Minibinder design against a DUF302 domain-containing protein

The target was a DUF302 domain-containing protein from a Gammaproteobacteria bacterium.

Target sequence: MLVAACLSACAPARGHVQTPIIHAETRTKTFENVVFDLEFAITQRNFRITGRNDIGRGIRARGVKDFPQAMIIHFCNLTLAQEALELDPLFITHMPCRVAVYDHGERVTVTTTSLPEDSDEPRVNAFSRKLNIMLRRILNFAVQ

Starting binder sequence: MKMTKKQFEEFKKVLQENSGLSNEEQLEFMKEFSENPELMEEFKKKGTAYLLEKIKELVKKYR

Here is the predicted structure of the unmutated complex.
Amino acid sequence: MLVAACLSACAPARGHVQTPIIHAETRTKTFENVVFDLEFAITQRNFRITGRNDIGRGIRARGVKDFPQAMIIHFCNLTLAQEALELDPLFITHMPCRVAVYDHGERVTVTTTSLPEDSDEPRVNAFSRKLNIMLRRILNFAVQ
Amino acid sequence: MKMTKKQFEEFKKVLQENSGLSNEEQLEFMKEFSENPELMEEFKKKGTAYLLEKIKELVKKYR
Repeated sequence: MLVAACLSACAPARGHVQTPIIHAETRTKTFENVVFDLEFAITQRNFRITGRNDIGRGIRARGVKDFPQAMIIHFCNLTLAQEALELDPLFITHMPCRVAVYDHGERVTVTTTSLPEDSDEPRVNAFSRKLNIMLRRILNFAVQ
Repeated sequence: MKMTKKQFEEFKKVLQENSGLSNEEQLEFMKEFSENPELMEEFKKKGTAYLLEKIKELVKKYR
């Protein structure tokens, strides 16, 4: 005999599988100011900016005139890339480094995917940790 | 990072108000400037007057 439980608030467990995100935000700086400061922080740490995808402009050009400002900035340091690939060739999947900037209206966010630090290889994990620290500092500079 | 946040903001404001350069040119100038210890030391001593002199030189370069 089944007792019917009327609990219909079963939340999906999907929120417990998370993409590791490094996140920073500001409620006081404009999108343009954040992007400028972000690109300075990137280049001052000897990364080269290799591309910019102005996603917001692209969507607006397709007819969605009020779509928010959204941009992905791609950057690379070939010395770090060589170090990564010599440790594990599958690091190529994470290249180039990229940072997303999005204007939510009330705030601007700066986000990137962190490198995984949970492999079986301590040297791989140490490299990932080093790069994630650099990424966190870059993002924080942009929003301060 | 060599510049303090306060120095960065002052530098950025002076460039944006006085250079007429694109954002990309401003970033390139700031990077080159920040990598030169002699320029940074003069900036610490002389403040914005020194930046204005160097911006005038830079603008001539990009004309």

All structures and effects on binding described here came from computed models of the complex and were not measured.

The first candidate made the edits Q26E and E35D in helix 2 of the starting binder. Q26 had rested against the target's F36, while E35 had only grazed the target's N46. The pair was computed to be strongly unfavorable, and the starting design was retained. No reliable binding pose emerged, so new contacts could not be read. A charged glutamate may be a poor neighbor for an aromatic ring, though the two edits were not separated.

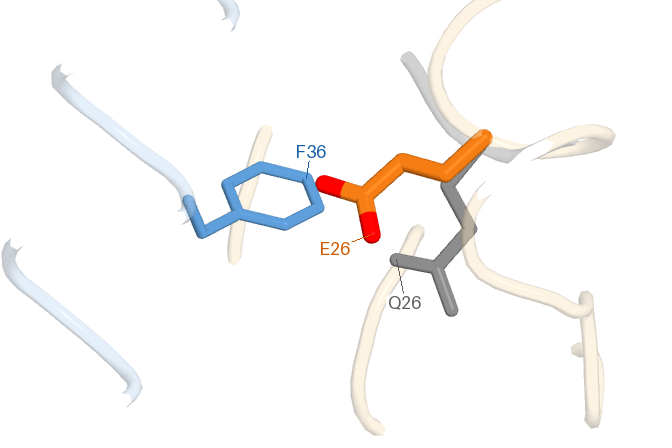
Q26E beside the target's F36, overlaid on the earlier pose, with the old side chain in gray, the new one in orange and target residues in blue. These views use one predicted model apiece and draw its polar contacts as dashes; the description keeps to bonds found in a majority of the models.

The next candidate paired Q26E with K31L, also in helix 2. The binder's Q26 had touched the target's F36, and its K31 had lain against the target's T43. This combination was computed to be highly unfavorable and was dropped. The binder's placement was again uncertain. The shared Q26E came under suspicion, but leucine might also have been a poor substitute for a long, polar-tipped lysine beside threonine.

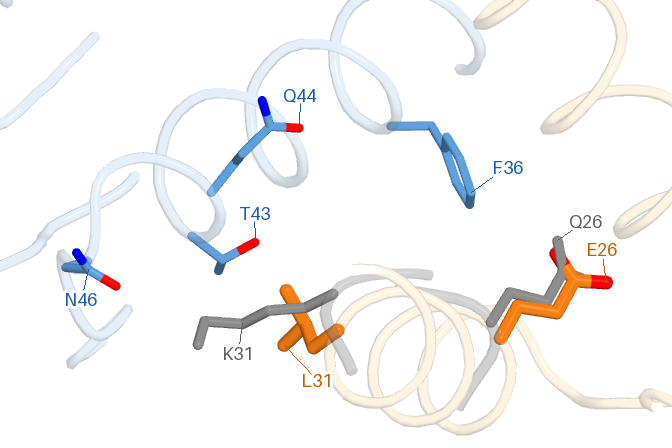
K31L and Q26E overlaid on the earlier pose, with the target's F36, T43, Q44 and N46.

K12E in helix 1 was combined with E24V in helix 2. K12 had leaned on the target's F36 and formed a salt bridge with its D37, whereas E24 had just brushed the target's R52. The computed effect was very unfavorable, and neither edit was kept. Although the model gave no dependable pose, charge offered a plausible explanation: K12E would replace an attraction to D37 with a repulsion, and E24V would remove an acid near an arginine.

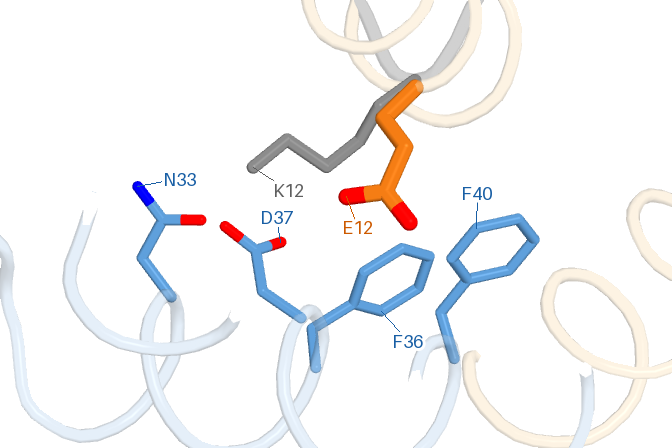
K12E overlaid on the earlier pose, with the target's N33, F36, D37 and F40.

Another candidate carried M1Q in the N-terminal loop, plus E9D and Q16I in helix 1. M1 had contacted the target's Q44, E9 had sat near the like-charged D37 of the target, and Q16 had skimmed the target's F36. The set was computed to be roughly neutral, so the starting design stayed. The binder's Q1 and I16 made no steady contacts, and its D9 remained close to D37. Binder M3 settled against target F40, while binder K5 lost a hydrogen bond to the backbone of target F141. These small gains and losses may have canceled.

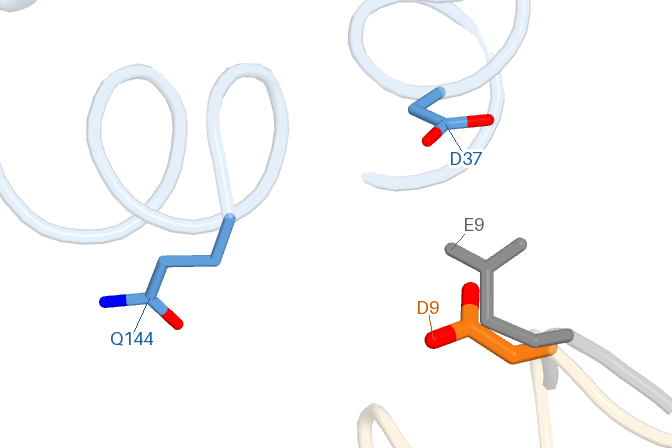
E9D with the target's D37 and Q144.

The edits M3A, E24Q and Q26T came next. The binder's M3 had lightly touched the target's F40 and Q44, E24 had grazed its R52, and Q26 had lain on its F36. Together they were computed to be unfavorable and were discarded. With the pose in doubt, no edit could be singled out. Shorter side chains at positions 3 and 26 may have covered the target's phenylalanines less well.

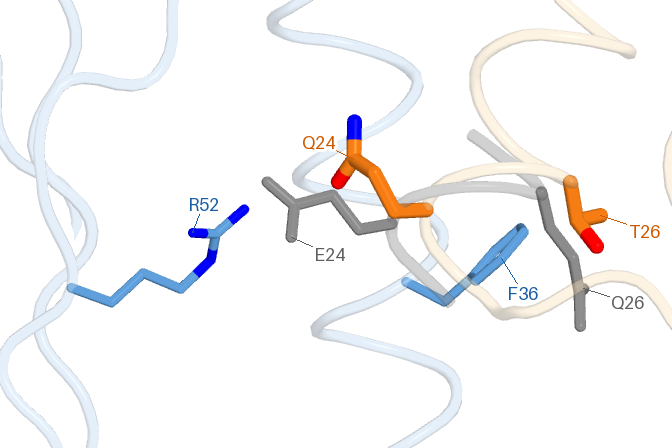
Q26T and E24Q with the target's F36 and R52.

N23R and M30A changed two residues of helix 2. N23 had contacted the target's F36, and M30 had spanned its F36 and F40. This candidate was computed to be about neutral and was not adopted. The binder's R23 formed a salt bridge with the target's E39 but also approached the like-charged R52. Binder A30 retained only F40, which binder M1 now touched too. Elsewhere, the binder's F8 lost the target's F36, and its K5 lost both packing and a hydrogen bond with the target's F141. The new bridge may have offset the thinner packing.

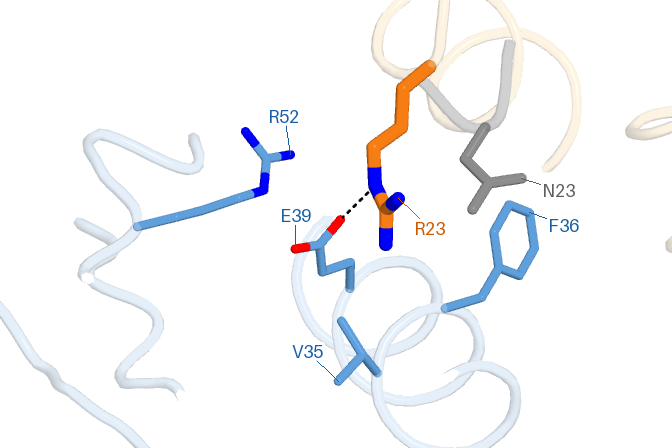
N23R with the target's V35, F36, E39 and R52.

A further candidate combined M3Q, K31F and E35P. In the binder, K31 had rested on the target's T43, while M3 had made slight contact with the target's F40 and Q44, and E35 with its N46. The result was computed to be strongly unfavorable, and the edits were set aside. The complex could not be modeled with confidence. Proline may have disturbed helix 2, and phenylalanine may have been too bulky and nonpolar next to T43.

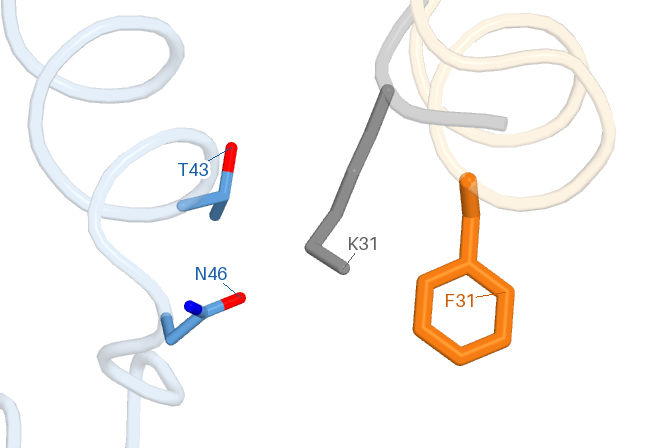
K31F overlaid on the earlier pose, with the target's T43 and N46.

M1Q and K31L returned alongside F8R. The binder's F8, in helix 1, had nestled among the target's F36, D37, F40 and F141, while M1 had touched the target's Q44 and K31 its T43. Computed to be highly unfavorable, this candidate also left the starting design in place. It had no trustworthy pose. Putting a charge among three aromatic rings was probably costly, although K31L had already appeared in another candidate with a large predicted loss.

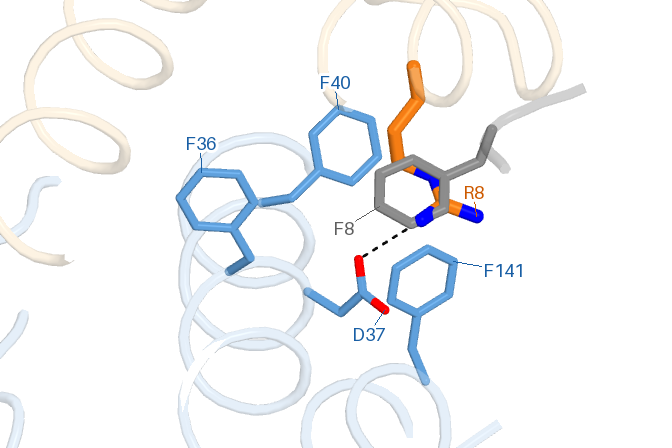
F8R with the target's F36, D37, F40 and F141.

K2Y in the N-terminal loop was tried with E35D and with E42K in helix 3. K2 had only just reached the target's Q44, E35 had brushed its N46, and E42 had made no steady target contact. The trio was computed to be favorable and became the best design so far. The binder's Y2 lay against the target's Q44 and R45, and its M3 settled onto the target's F40. D35 still only grazed N46, and K42 made no lasting contact. A tyrosine ring can stack on amide and guanidinium groups, making K2Y the likeliest contributor, though it was not isolated. The tolerance of E35D here also pointed toward Q26E as the trouble in the first candidate.

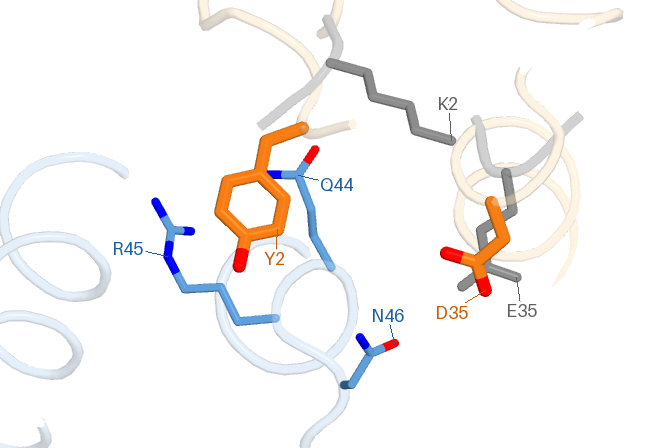
K2Y and E35D with the target's Q44, R45 and N46.

On this new background, a candidate introduced F8L, E24D and L27V. The binder's F8 had contacted the target's F36, D37, F40 and F141, and E24 had skimmed its R52. L27, in helix 2, had lain across the target's F36, E39 and F40. The edits were computed to be very unfavorable and were not retained. No convincing pose was found. All three shortened a side chain, and the smaller residues at 8 and 27 may have left the aromatic patch poorly filled.

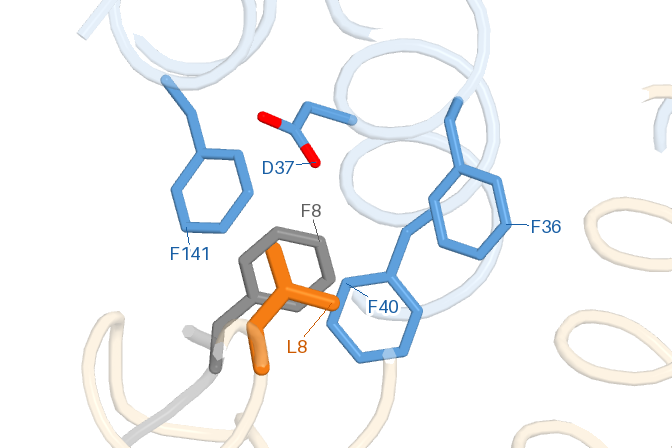
F8L with the target's F36, D37, F40 and F141.

Y2H, F8W and Q26W were then applied together. The binder's Y2 had touched the target's Q44 and R45, F8 had sat among its F36, D37, F40 and F141, and Q26 had bordered its F36. The outcome was computed to be strongly unfavorable, leaving the best design so far unchanged. The binding arrangement became uncertain. Two tryptophans near F36 may have crowded the site, suggesting that aromatic character alone was not enough.

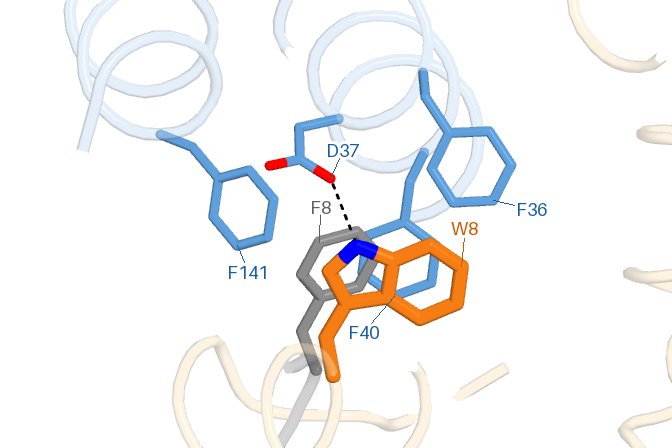
F8W with the target's F36, D37, F40 and F141.

The following candidate made F8M and E24D. The binder's F8 had been surrounded by the target's F36, D37, F40 and F141, and E24 had been at the fringe of the target's R52. This pair, too, was computed to be highly unfavorable and was dropped. The pose was unreliable. Flexible methionine probably could not reproduce the fit of a flat phenyl ring, but E24D had also accompanied F8L, so the shorter acid could have contributed both times.

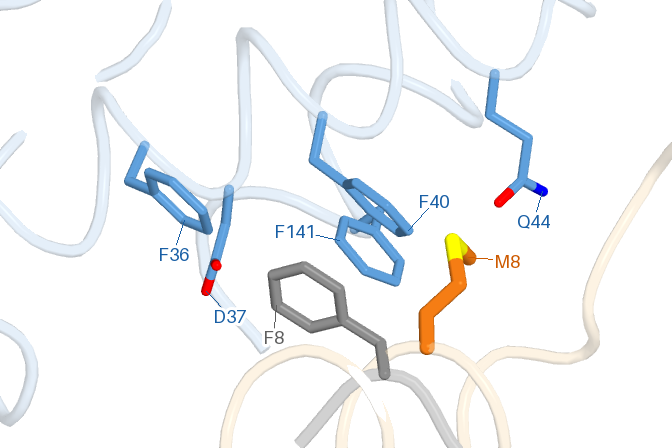
F8M with the target's F36, D37, F40, Q44 and F141.

Y2H and T4Y both altered the binder's N-terminal loop. Y2 had rested on the target's Q44 and R45, and T4 had made glancing contact with its F141. The loop edits were computed to be unfavorable and were not carried forward. The binder's H2 kept Q44 but lost R45, and its Y4 found no steady partner. The smaller histidine ring seemed unable to span both target residues, and the tyrosine at position 4 offered no visible compensation.

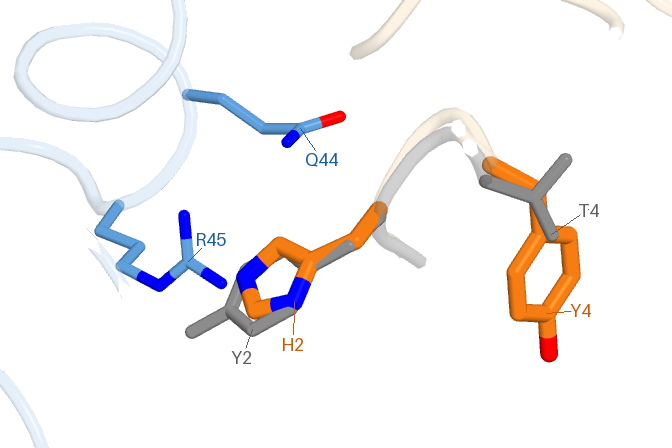
Y2H and T4Y with the target's Q44 and R45.

Next came M3Q, N23D and D35A. The binder's M3 had lain on the target's F40, with a backbone hydrogen bond to its Q44. N23 had touched the target's F36, and D35 had grazed its N46. The computed effect was unfavorable, so the best design so far stood. Binder Q3 and A35 had no steady contacts, while D23 stayed on F36. The loop rearranged, with binder Y2 leaving the target's Q44 and R45 for F40 and binder M1 taking up Q44. Binder K5 also stopped packing against target Q144. Methionine at position 3 may have anchored the loop, and an acid at 23 may have been unwelcome near the target's E39.

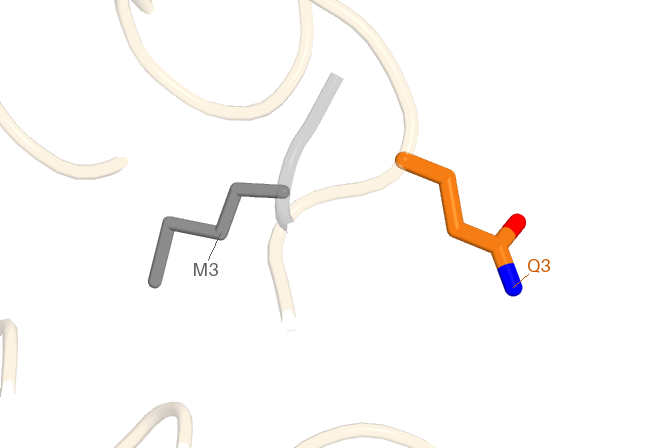
M3Q, with the old binder overlaid on the new pose and no target residue near enough to draw.

K12E and L27V were revisited together with D35F. The binder's K12 had contacted the target's F36 and paired with its D37, L27 had covered its F36, E39 and F40, and D35 had brushed its N46. The candidate was computed to be very unfavorable and was discarded. Its placement on the target was unresolved. Charge reversal beside D37 and reduced bulk at position 27 were both plausible causes, each having appeared in an earlier large predicted loss.

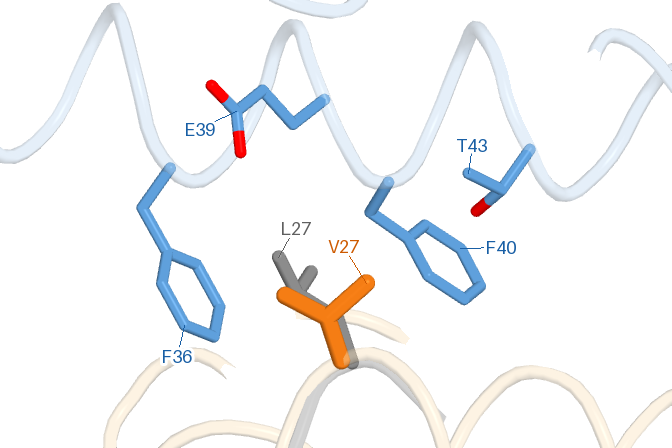
L27V overlaid on the earlier pose, with the target's F36, E39, F40 and T43.

M3Y and M30L replaced two of the binder's methionines. M3 had touched the target's F40 and hydrogen-bonded through its backbone to the target's Q44, while M30 had contacted the target's F36 and F40. These edits were computed to be unfavorable, and neither was kept. Binder Y3 still met F40 but lacked the hydrogen bond, and L30 kept both phenylalanines. The binder's K12 gained a hydrogen bond to the target's N33, but its Y2 lost the target's R45. The bulkier residue at position 3 may have shifted the loop.

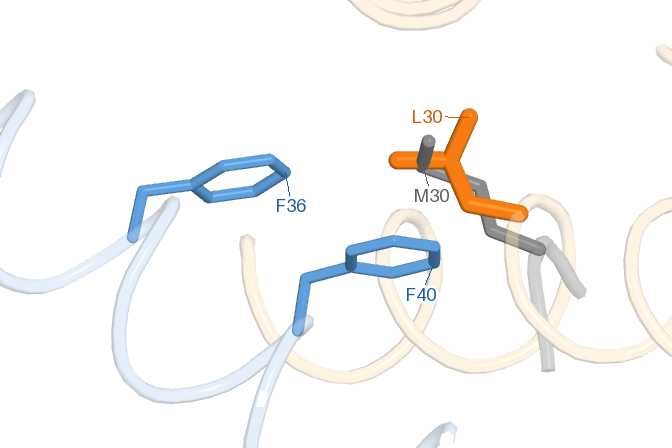
M30L with the target's F36 and F40.

Another candidate brought together Q7E in helix 1 with N23K and L27I in helix 2. Q7 had made no steady target contact, N23 had rested on the target's F36, and L27 on its F36, E39 and F40. This set was computed to be favorable, and all three edits passed into the best design so far. Binder E7 stayed out of contact, K23 remained on F36, and I27 kept the leucine's partners while adding the target's T43. Isoleucine may have fitted better by changing shape without losing bulk, as valine had. Lysine could also have suited the nearby E39 of the target, but the contributions were not separated.

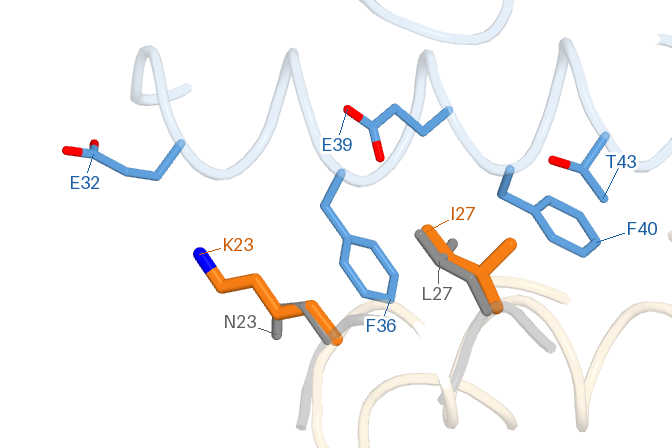
L27I and N23K with the target's E32, F36, E39, F40 and T43.

L39E and F43W were then made in the binder's helix 3, where neither original residue had steadily touched the target. The pair was computed to be favorable and was carried forward. Neither new side chain made steady target contact either. However, the binder's K23 gained a salt bridge with the target's E39 while nearing the like-charged R52, and the binder's E24 formed a salt bridge with that arginine. The edits may have adjusted how helix 2 sat, but the contacts did not reveal how.

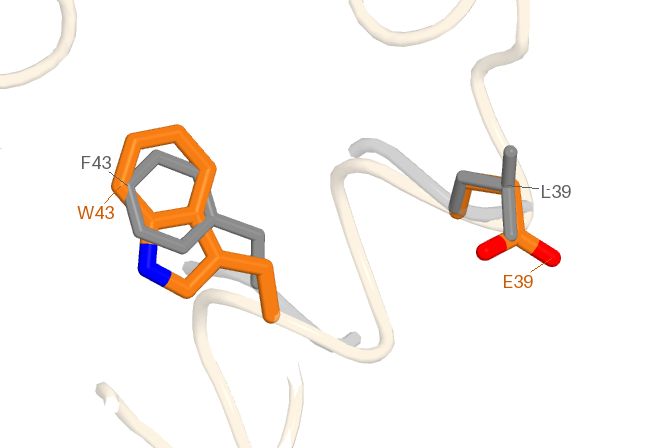
L39E and F43W, with no target residue close enough to be shown.

That candidate was the best overall, carrying K2Y, Q7E, N23K, L27I, E35D, L39E, E42K and F43W. Its interface was modeled with confidence, and its predicted binding was far more favorable than that of the starting design.

Final binder sequence: MYMTKKEFEEFKKVLQENSGLSKEEQIEFMKEFSDNPEEMEKWKKKGTAYLLEKIKELVKKYR

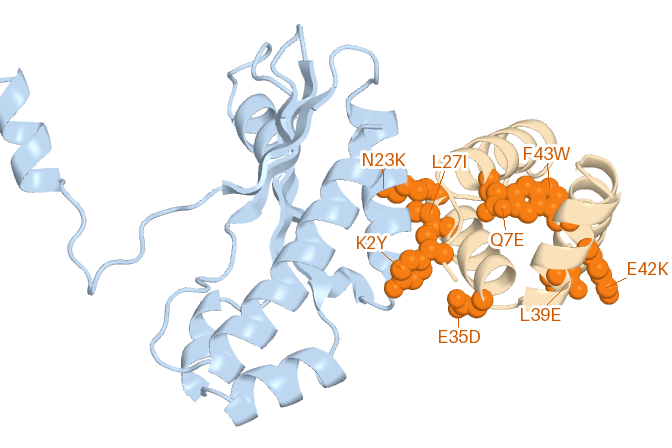
The whole final complex, with the target in pale blue, the binder in pale orange and the side chains that differ from the start as orange spheres.

The predictions favored a binder that closely covered the target's F36, F40 and F141. Phenylalanine at binder position 8 touched all three, and every candidate replacing it lost a reliable pose. Isoleucine at 27, glutamine at 26 and methionine at 30 completed the cover, although alanine at 30 was tolerated alongside N23R. In the binder's loop, the models favored tyrosine at 2 against the target's Q44 and R45, and methionine at 3 against its F40.

Around that core, the predictions favored complementary polar side chains. The binder's K5 and K12 paired with the target's D37, and K5 also hydrogen-bonded to the backbone of the target's F141 and Q144. Binder K23 paired with target E39, binder E24 with target R52, and binder K31 lay against target T43 and Q44 while hydrogen-bonding to N46. Since edits were always made in groups, the cautions were inferences: the predictions argued against acids at binder positions 12, 23 and 26, valine at 27, hydrophobic replacements at 31, histidine at 2, and the substitutions tried for M3, F8, E24 and Q26.